Fitting a nanobody to a bacterial response regulator

This site mixes greasy helical surface with charged side chains of both signs. A binder must cover the nonpolar part without stranding the charges, and a group that attracts one neighbor may repel the next.

The target is a two-component system response regulator from Actinomycetes, possibly a single domain of it: MTALHRVADGGTAIDPEVVAQLFARTRPDNNLDRLSPRGRVVLALMAEGLGNTAVAERLVVTEGAVHKHIRNIFAKLGLAPTDRTDRRVAAVLHYLDDAQRRA

The starting nanobody is: QVQLQESGGGLVQAGGSLRLSCAASGSTSRINQGGWYRQAPGKQREFVAISVYGATDYAGSVKGRFTISRDNAKNTVYLQMNSLEPEDTAVYYCNVRASGRHYWGQGTQVTVSA

Co-folded model of the target and the binder:
């Protein structure tokens, strides 16, 4: 099996359809751009490890408002409740992956 | 250990502009969060702007007029304030996070005259 892209034809190559499938499966849903500015800030603070109380204090809002932002983040990132995935962890991983690519 | 020096405040006429600066010294740690808050006499402190890595947000009353930015090489957080209004009059405080701790500036007065 050649795991790398086949464009070079002489060394290692990856099937272009496999590459496209990997991007589709591992590409962060660019839904981070769908987040409101407040939503992006909340997600960034979650990625810093702040709990809901600390986020609320930083933004001078209620914890209820923070909970609502977090639910909206999950919805816009397409993170449905499941028994196999922690949505908060998944959202933070999406954010960190996107931040590294944009850096 | 980290000390903040705020600057750029003062008296300006309505419609004018000011740029606030908040420079951190004492530590070599990079600033990864910066924020601005303000408090008018007799009122509660209110949120103005925050920058967390590449994400920013603003209070509704200042959106489109104020811009927060950071210069990590200078360990400085800025607030560009345009189209100032008399209700922007307040003491402005910066807050930064460095080395896992939050630091507050001493405050700088901004006064906007009609």
């Amino acid at each position: 099996m050649t795991a790398l892209h086949r464009v070079a034809d002489g060394g290692t190559a990856i099937d272009p359809e496999v590459v496209a499938q990997l991007f589709a499966r591992t590409r962060p849903d660019n839904n981070l751009d769908r987040l409101s500015p407040r939503g992006r800030v909340v997600l960034a603070l979650m990625a810093e490890g702040l709990g809901n109380t600390a986020v609320a204090e930083r933004l001078v809002v209620t914890e209820g408002a923070v909970h609502k932002h977090i639910r909206n983040i999950f919805a816009k990132l397409g993170l449905a409740p499941t028994d196999r995935t922690d949505r908060r962890v998944a959202a933070v991983l999406h954010y960190l992956d996107d931040a590294q690519r944009r850096a | 250990q980290v000390q903040l020096q705020e600057s750029g405040g003062g008296l300006v006429q309505a419609g004018g502009s000011l740029r606030l600066s908040c420079a951190a010294s004492g530590s070599t740690s990079r600033i990864n969060q910066g924020g601005w808050y303000r408090q008018a006499p007799g009122k509660q402190r209110e949120f103005v702007a925050i920058s967390v890595y590449g994400a920013t947000d603003y209070a509704g009353s200042v959106k489109g007029r104020f811009t927060i930015s950071r210069d990590n090489a200078k360990n400085t957080v800025y607030l560009q304030m345009n189209s100032l209004e008399p209700e922007d009059t307040a003491v402005y405080y910066c807050n930064v996070r460095a080395s896992g701790r939050h630091y507050w500036g001493q405050g700088t007065q901004v006064t906007v005259s009609a």

All structures and outcomes here come from computational prediction and comparison, not from measurement. Numbering runs sequentially along each chain, without an antibody scheme. Target residues are always marked as such; the rest belong to the binder. Each design is made from, and compared with, the best so far, called the template.

At the start, CDR2 and framework residue Phe47 cover the nonpolar surface, while CDR1 and CDR3 reach target Glu48 and Arg58.

Could Ile50 to Tyr, Tyr53 to His and Arg97 to Tyr weaken the interaction with the target?

Prediction: Yes, they likely weaken it greatly, and the template stays. In CDR2, Ile50 rests against target Val41 and Leu59, and Tyr53 hydrogen-bonds to target Glu48. In CDR3, Arg97 forms a salt bridge with that glutamate. The variant cannot be placed reliably, so its contacts are unknown; crowding and lost charge pairing are both plausible.

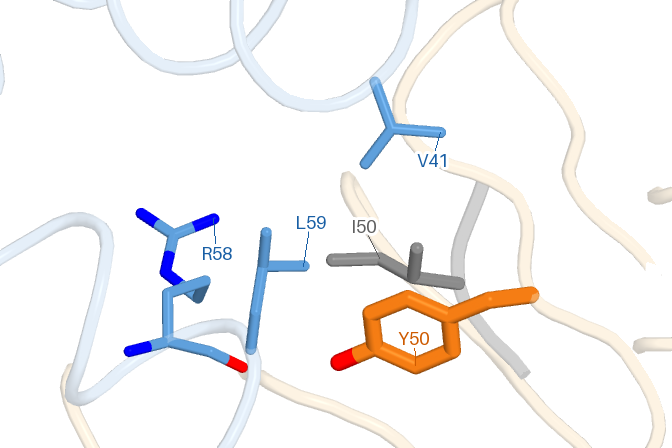
Ile50 to Tyr near target Val41, Arg58 and Leu59, with the old side chain gray, the new one orange and target residues blue. These views use one predicted model apiece and draw its polar contacts as dashes; only those that persist from model to model count as bonds in the text.

Is the design with Ile50 to Trp and Val52 to Trp a stronger binder, a weaker binder, or unchanged?

Prediction: A much weaker binder, so neither is kept. Val52 lies against target Ala44 and Leu45, beside the patch Ile50 covers. No dependable complex emerges, perhaps because two indole rings cannot fit where compact side chains sat.

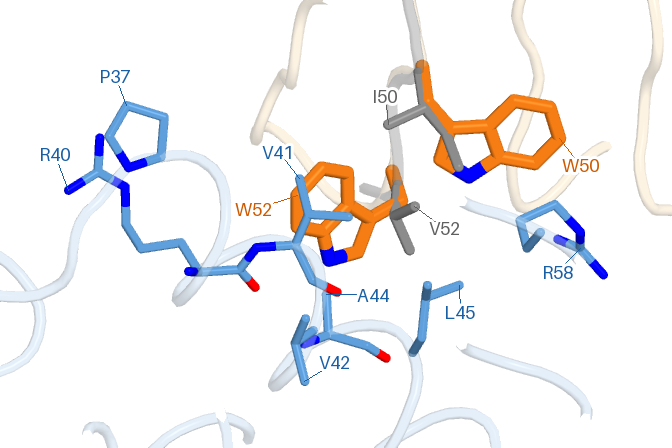
Val52 to Trp and Ile50 to Trp, overlaid on the template's pose near target Val41, Ala44, Leu45 and Arg58.

Do Tyr58 to Gly and Arg97 to Glu raise, lower or preserve binding?

Prediction: They lower it, and are dropped. Position 58 in CDR2 only grazes target Arg38 either way. Glu97 replaces the salt bridge to target Glu48 with a close pair of negative charges. That repulsion is the likelier cause, despite a new hydrogen bond from framework Tyr37 to target Arg58.

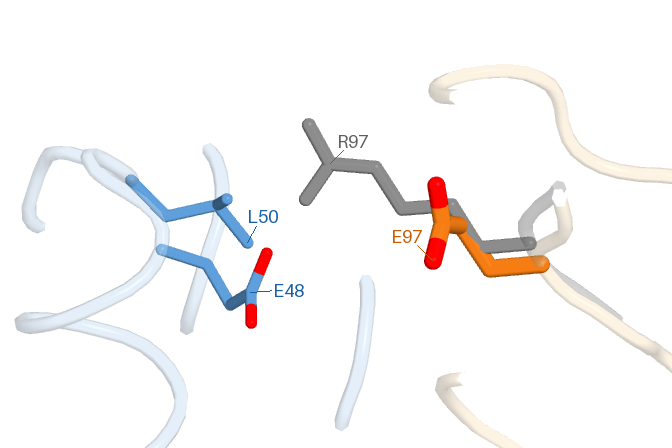
Arg97 to Glu near target Glu48 and Leu50.

Judge the variant with Gly54 to Thr and His102 to Tyr: does binding drop?

Prediction: No, it climbs, and this becomes the template. Position 54 in CDR2 makes no lasting contact before or after. In CDR3, Tyr102 still leans on target Arg58 but lacks the histidine's hydrogen bond, and Asp57 leaves target Val41. A broader ring may suit the arginine, but the contacts do not explain the gain.

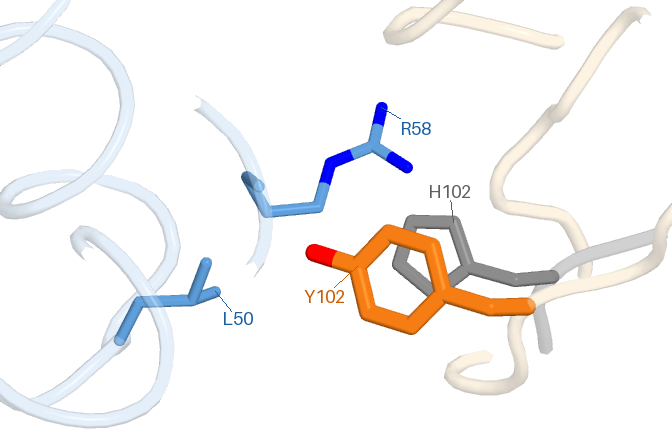
His102 to Tyr near target Leu50 and Arg58.

If Gln33 to Asp were adopted, would it be worth keeping for binding purposes?

Prediction: Yes, binding improves, and Asp33 joins the template. Gln33 in CDR1 only skims the target in the current template, whereas the aspartate forms a salt bridge with target Arg58. Asn95 in CDR3 gains a backbone hydrogen bond with that arginine, and Tyr102 replaces Tyr53 in bonding to target Glu48. These gains appear to outweigh Asp33's closeness to the like-charged glutamate.

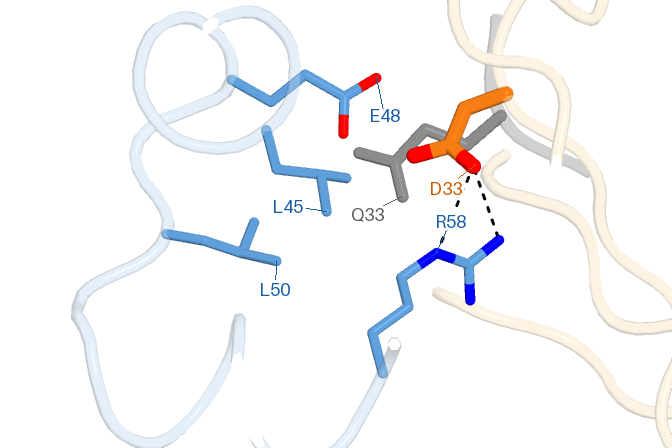
Gln33 to Asp among target Leu45, Glu48, Leu50 and Arg58.

Does the variant with Ala55 to Gly, Arg97 to Ser and Tyr102 to Asp gain or lose affinity?

Prediction: It loses a great deal, and is set aside. Gly55 in CDR2 gives up alanine's contact with target Arg40 and Val41, and Ser97 cannot bridge to target Glu48. Asp102 pairs with target Arg58 but forfeits the ring's cover of target Leu50 and its bond to the glutamate. The added salt bridge seems poor compensation.

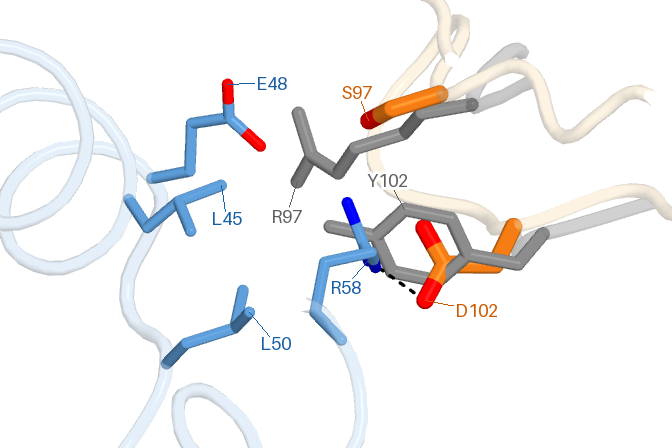
Tyr102 to Asp and Arg97 to Ser near target Glu48, Leu50 and Arg58.

Could Asn32 to Thr and Asp33 to Thr weaken the interaction?

Prediction: Yes, they likely weaken it, so the template stands. Position 32 in CDR1 goes from no stable contact to brushing target Glu48. Thr33 hydrogen-bonds to that glutamate, but the salt bridge to target Arg58 disappears, as do the arginine's contacts with Ile50 and Asn95. Loosening around the arginine probably costs more than the new bond returns.

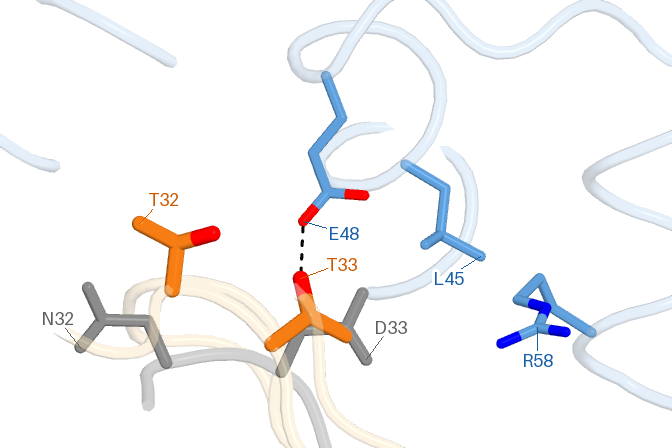
Asp33 to Thr and Asn32 to Thr near target Leu45, Glu48 and Arg58.

Where does the design with Asn32 to Ser, Tyr53 to Gly and Arg97 to Lys belong: stronger, weaker or no change?

Prediction: Stronger, and all three carry forward. Ser32 makes a hydrogen bond to target Glu48 that asparagine did not. Lys97 keeps the salt bridge and also bonds to that residue's backbone, while Gly53 removes a ring that was making little contact. Asp33 now sits clear of the glutamate and against target Arg58. Better-sorted charges may explain the gain, though no substitution can be credited alone.

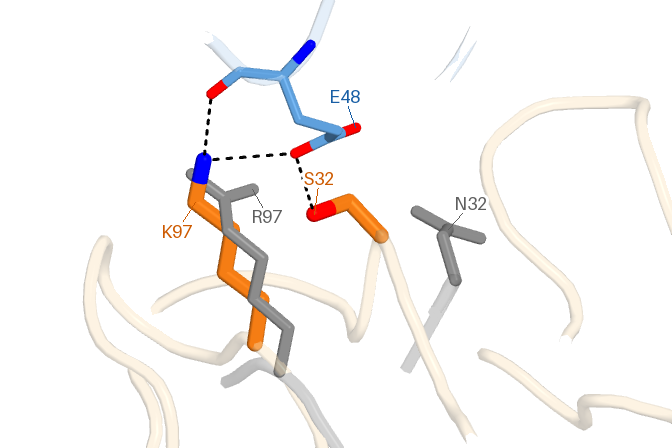
Arg97 to Lys and Asn32 to Ser beside target Glu48.

Do Ser32 to Gly, Gly34 to Leu and Thr56 to Phe raise, lower or preserve binding?

Prediction: They lower it, and none is adopted. Gly32 has no hydroxyl to offer target Glu48. Leu34 in CDR1 and Phe56 in CDR2 remain as marginal to the interface as the residues they replace, and a backbone hydrogen bond from Thr54 to target Tyr95 is lost. The design seems to shed polar contacts for bulk it cannot use.

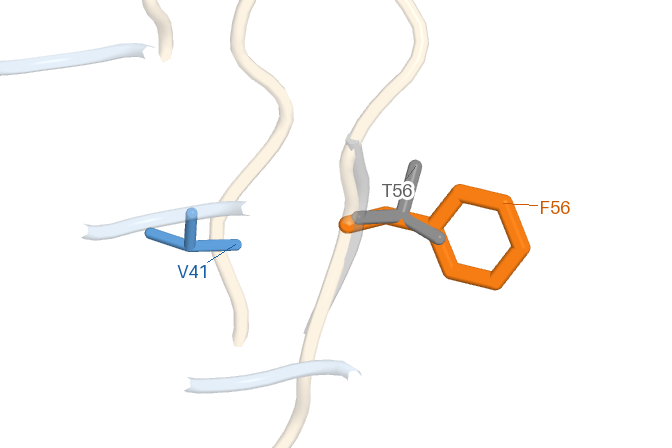
Thr56 to Phe near target Val41.

Judge the variant with Asp33 to Trp and Thr56 to Phe: does binding drop?

Prediction: Yes, it drops sharply, leaving the template in place. Trp33 touches target Arg58 but cannot form a salt bridge, and Phe56 again adds little. Hydrogen bonds from Ser32 to target Glu48 and from Tyr37 to the arginine's side chain vanish, suggesting that the large ring disturbs this polar cluster.

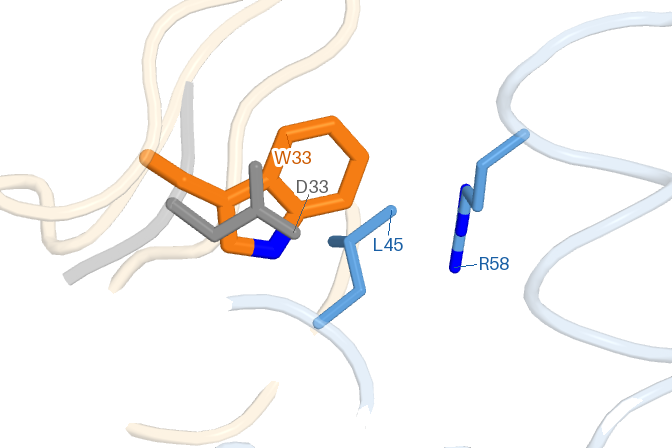
Asp33 to Trp near target Leu45 and Arg58.

Would Asp33 to Glu and Gly53 to Tyr be worth keeping?

Prediction: No, binding declines steeply. Glu33 retains the salt bridge to target Arg58 but lies near target Glu48, which loses its bond to Ser32. Tyr53 adds contact with target Ala44, Glu48 and Tyr95. An earlier template tolerated both this ring and a like-charge approach, so the longer acid may be the problem, but its effect is not isolated.

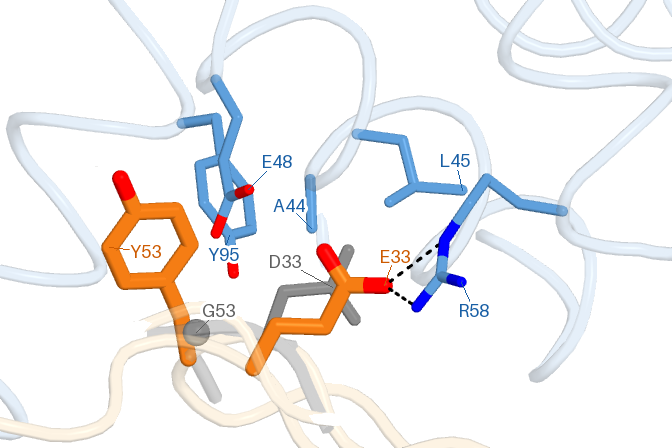
Asp33 to Glu and Gly53 to Tyr among target Ala44, Leu45, Glu48, Arg58 and Tyr95.

Does the Val52 to Thr variant gain or lose affinity relative to the template?

Prediction: It loses affinity, so valine stays. Threonine has nearly the same shape and still meets target Val41, Ala44 and Leu45, though no longer target Glu48. Swapping a methyl for a hydroxyl probably puts a polar group against greasy surface without a partner.

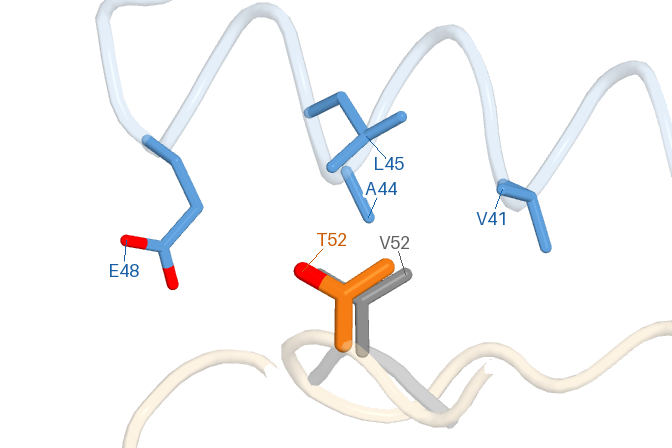
Val52 to Thr among target Val41, Ala44, Leu45 and Glu48.

Could Gly35 to Gln, Ile50 to Gln and Asp57 to Gly weaken the interaction?

Prediction: Yes, probably severely, and they are discarded. Gln35 adds bulk in CDR1 near target Arg58, Gln50 makes a nonpolar contact residue polar, and Gly57 removes the CDR2 carboxylate that pairs with target Arg38. Any of these could matter, but the variant's placement is too uncertain to say which.

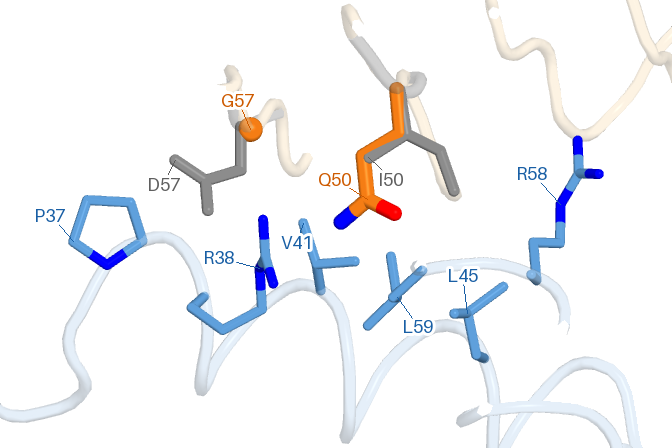
Ile50 to Gln and Asp57 to Gly, overlaid on the template's pose near target Pro37, Arg38, Val41 and Leu59.

Is the design with Gly34 to Gln, Ile50 to Phe and Thr56 to Ile stronger, weaker or unchanged?

Prediction: Much weaker, and the template remains. Phe50 touches the same target residues as isoleucine, while Gln34 and Ile56 contribute little. However, Asp33 loses its salt bridge to target Arg58 and nears target Glu48, and Ser32 lets go of that glutamate. The extra bulk may displace CDR1.

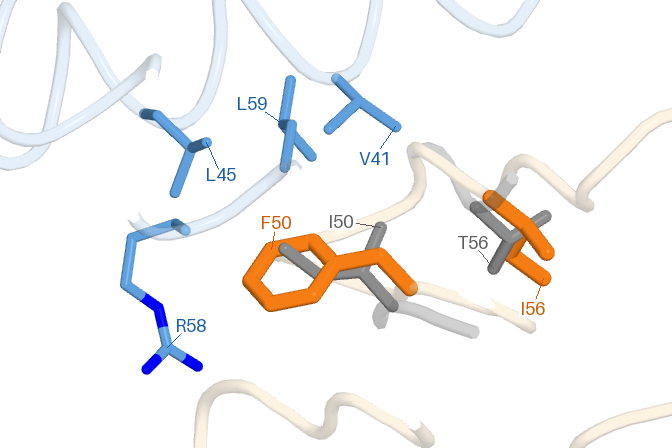
Ile50 to Phe and Thr56 to Ile near target Val41, Leu45, Arg58 and Leu59.

Do Gly53 to Ser, Thr54 to Ile and Asn95 to Asp raise, lower or preserve binding?

Prediction: They lower it greatly, and are not kept. Ser53 gains a hydrogen bond to target Tyr95 as position 54 loses its own. Asp95 turns a hydrogen bond with target Arg58 into a salt bridge. These exchanges do not explain so large a loss, though burying another acid near Asp33 could be costly.

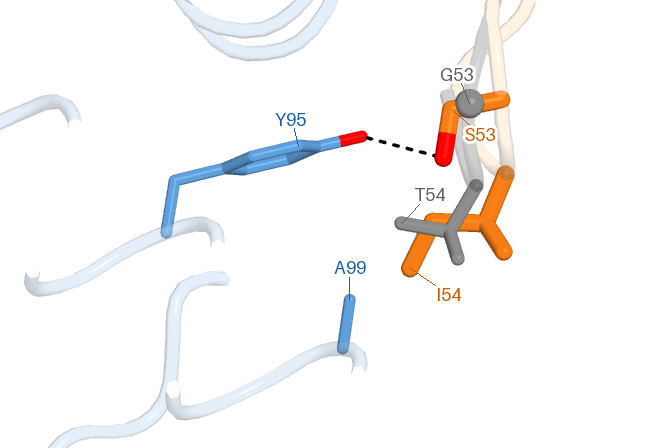
Thr54 to Ile and Gly53 to Ser near target Tyr95 and Ala99.

Judge the Tyr58 to Leu variant: does binding drop?

Prediction: No, it holds about steady, and the template keeps its tyrosine. The ring only grazes target Arg38 and leucine makes no lasting contact, so this position seems to contribute little.

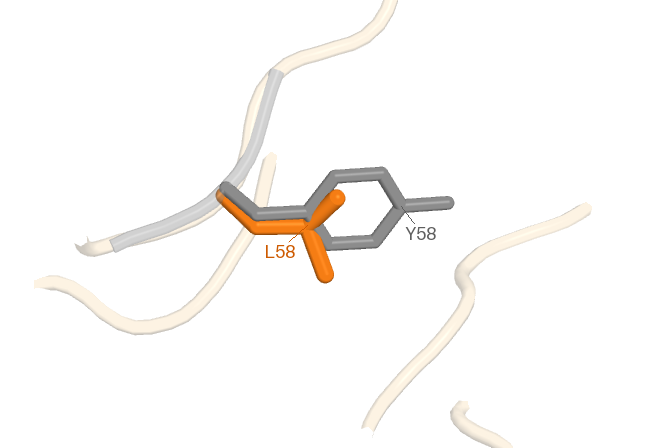
Tyr58 to Leu, with no target residue near enough to draw.

Would Asp33 to Ile and Thr54 to Gly be worth adopting?

Prediction: No, binding declines. Ile33 settles against target Leu45 and Glu48, abandoning the salt bridge to target Arg58, and Gly54 loses the backbone bond to target Tyr95. Tyr37 and Ile50 also loosen around the arginine. Nonpolar contact seems not to replace these interactions.

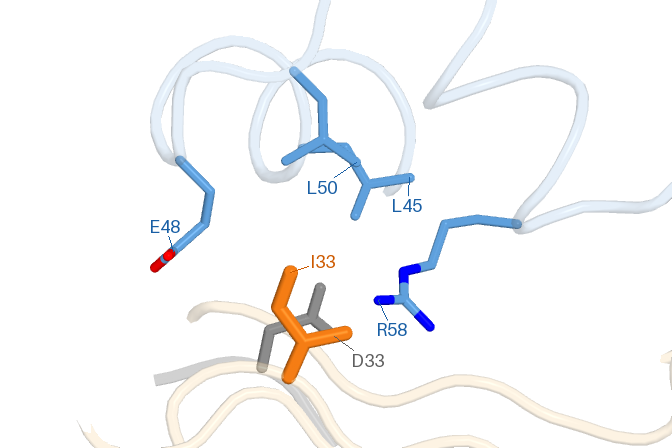
Asp33 to Ile among target Leu45, Glu48, Leu50 and Arg58.

Does the variant with Lys97 to Arg and Tyr102 to Phe gain or lose affinity?

Prediction: It loses affinity, and is dropped. Arg97 keeps lysine's bonds to target Glu48 and also touches target Leu50; Phe102 covers the same residues as tyrosine. But Asp33 shifts toward the glutamate and Thr54 releases target Tyr95, so the cost may be indirect.

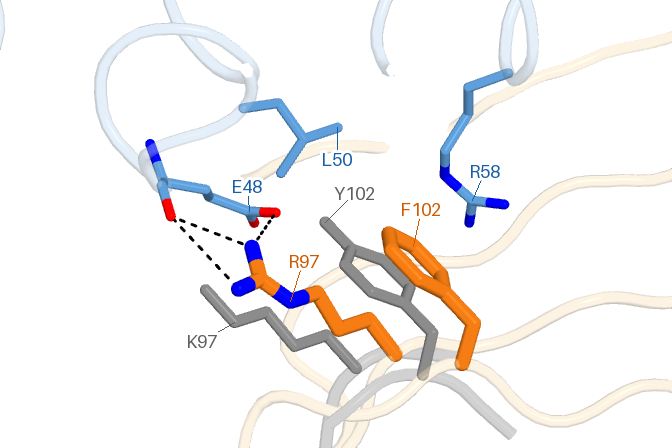
Tyr102 to Phe and Lys97 to Arg near target Glu48, Leu50 and Arg58.

The best design overall carries Asn32 to Ser, Gln33 to Asp, Tyr53 to Gly, Gly54 to Thr, Arg97 to Lys and His102 to Tyr. It is predicted to bind far better than the start, with a confidently modelled interface.

Its sequence is: QVQLQESGGGLVQAGGSLRLSCAASGSTSRISDGGWYRQAPGKQREFVAISVGTATDYAGSVKGRFTISRDNAKNTVYLQMNSLEPEDTAVYYCNVKASGRYYWGQGTQVTVSA

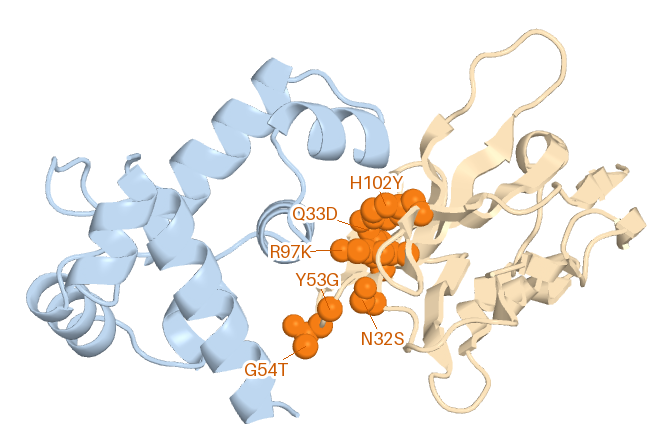
The final complex, with the target pale blue, the binder pale orange and side chains that differ from the start as orange spheres.

For this target, the predictions favor compact nonpolar side chains, Ile50 and Val52, over target Val41, Ala44, Leu45 and Leu59, flanked by Phe47 and Ala55. They also favor a partner for each main charge. Target Arg58 takes the short acid Asp33, hydrogen bonds from Tyr37 and Asn95, and the ring of Tyr102. Target Glu48 takes the positive Lys97 and the hydroxyl of Ser32, while target Arg38 pairs with Asp57. Thr54 adds a backbone bond to target Tyr95.

The predictions disfavor aromatic or polar replacements at 50 and 52, a neutral or longer side chain at 33, and loss of the positive charge at 97, though much of this evidence comes from combined substitutions. Added bulk at 34 and 56 finds no useful contact. Above all, they favor keeping the binder's acid paired with target Arg58 and clear of target Glu48.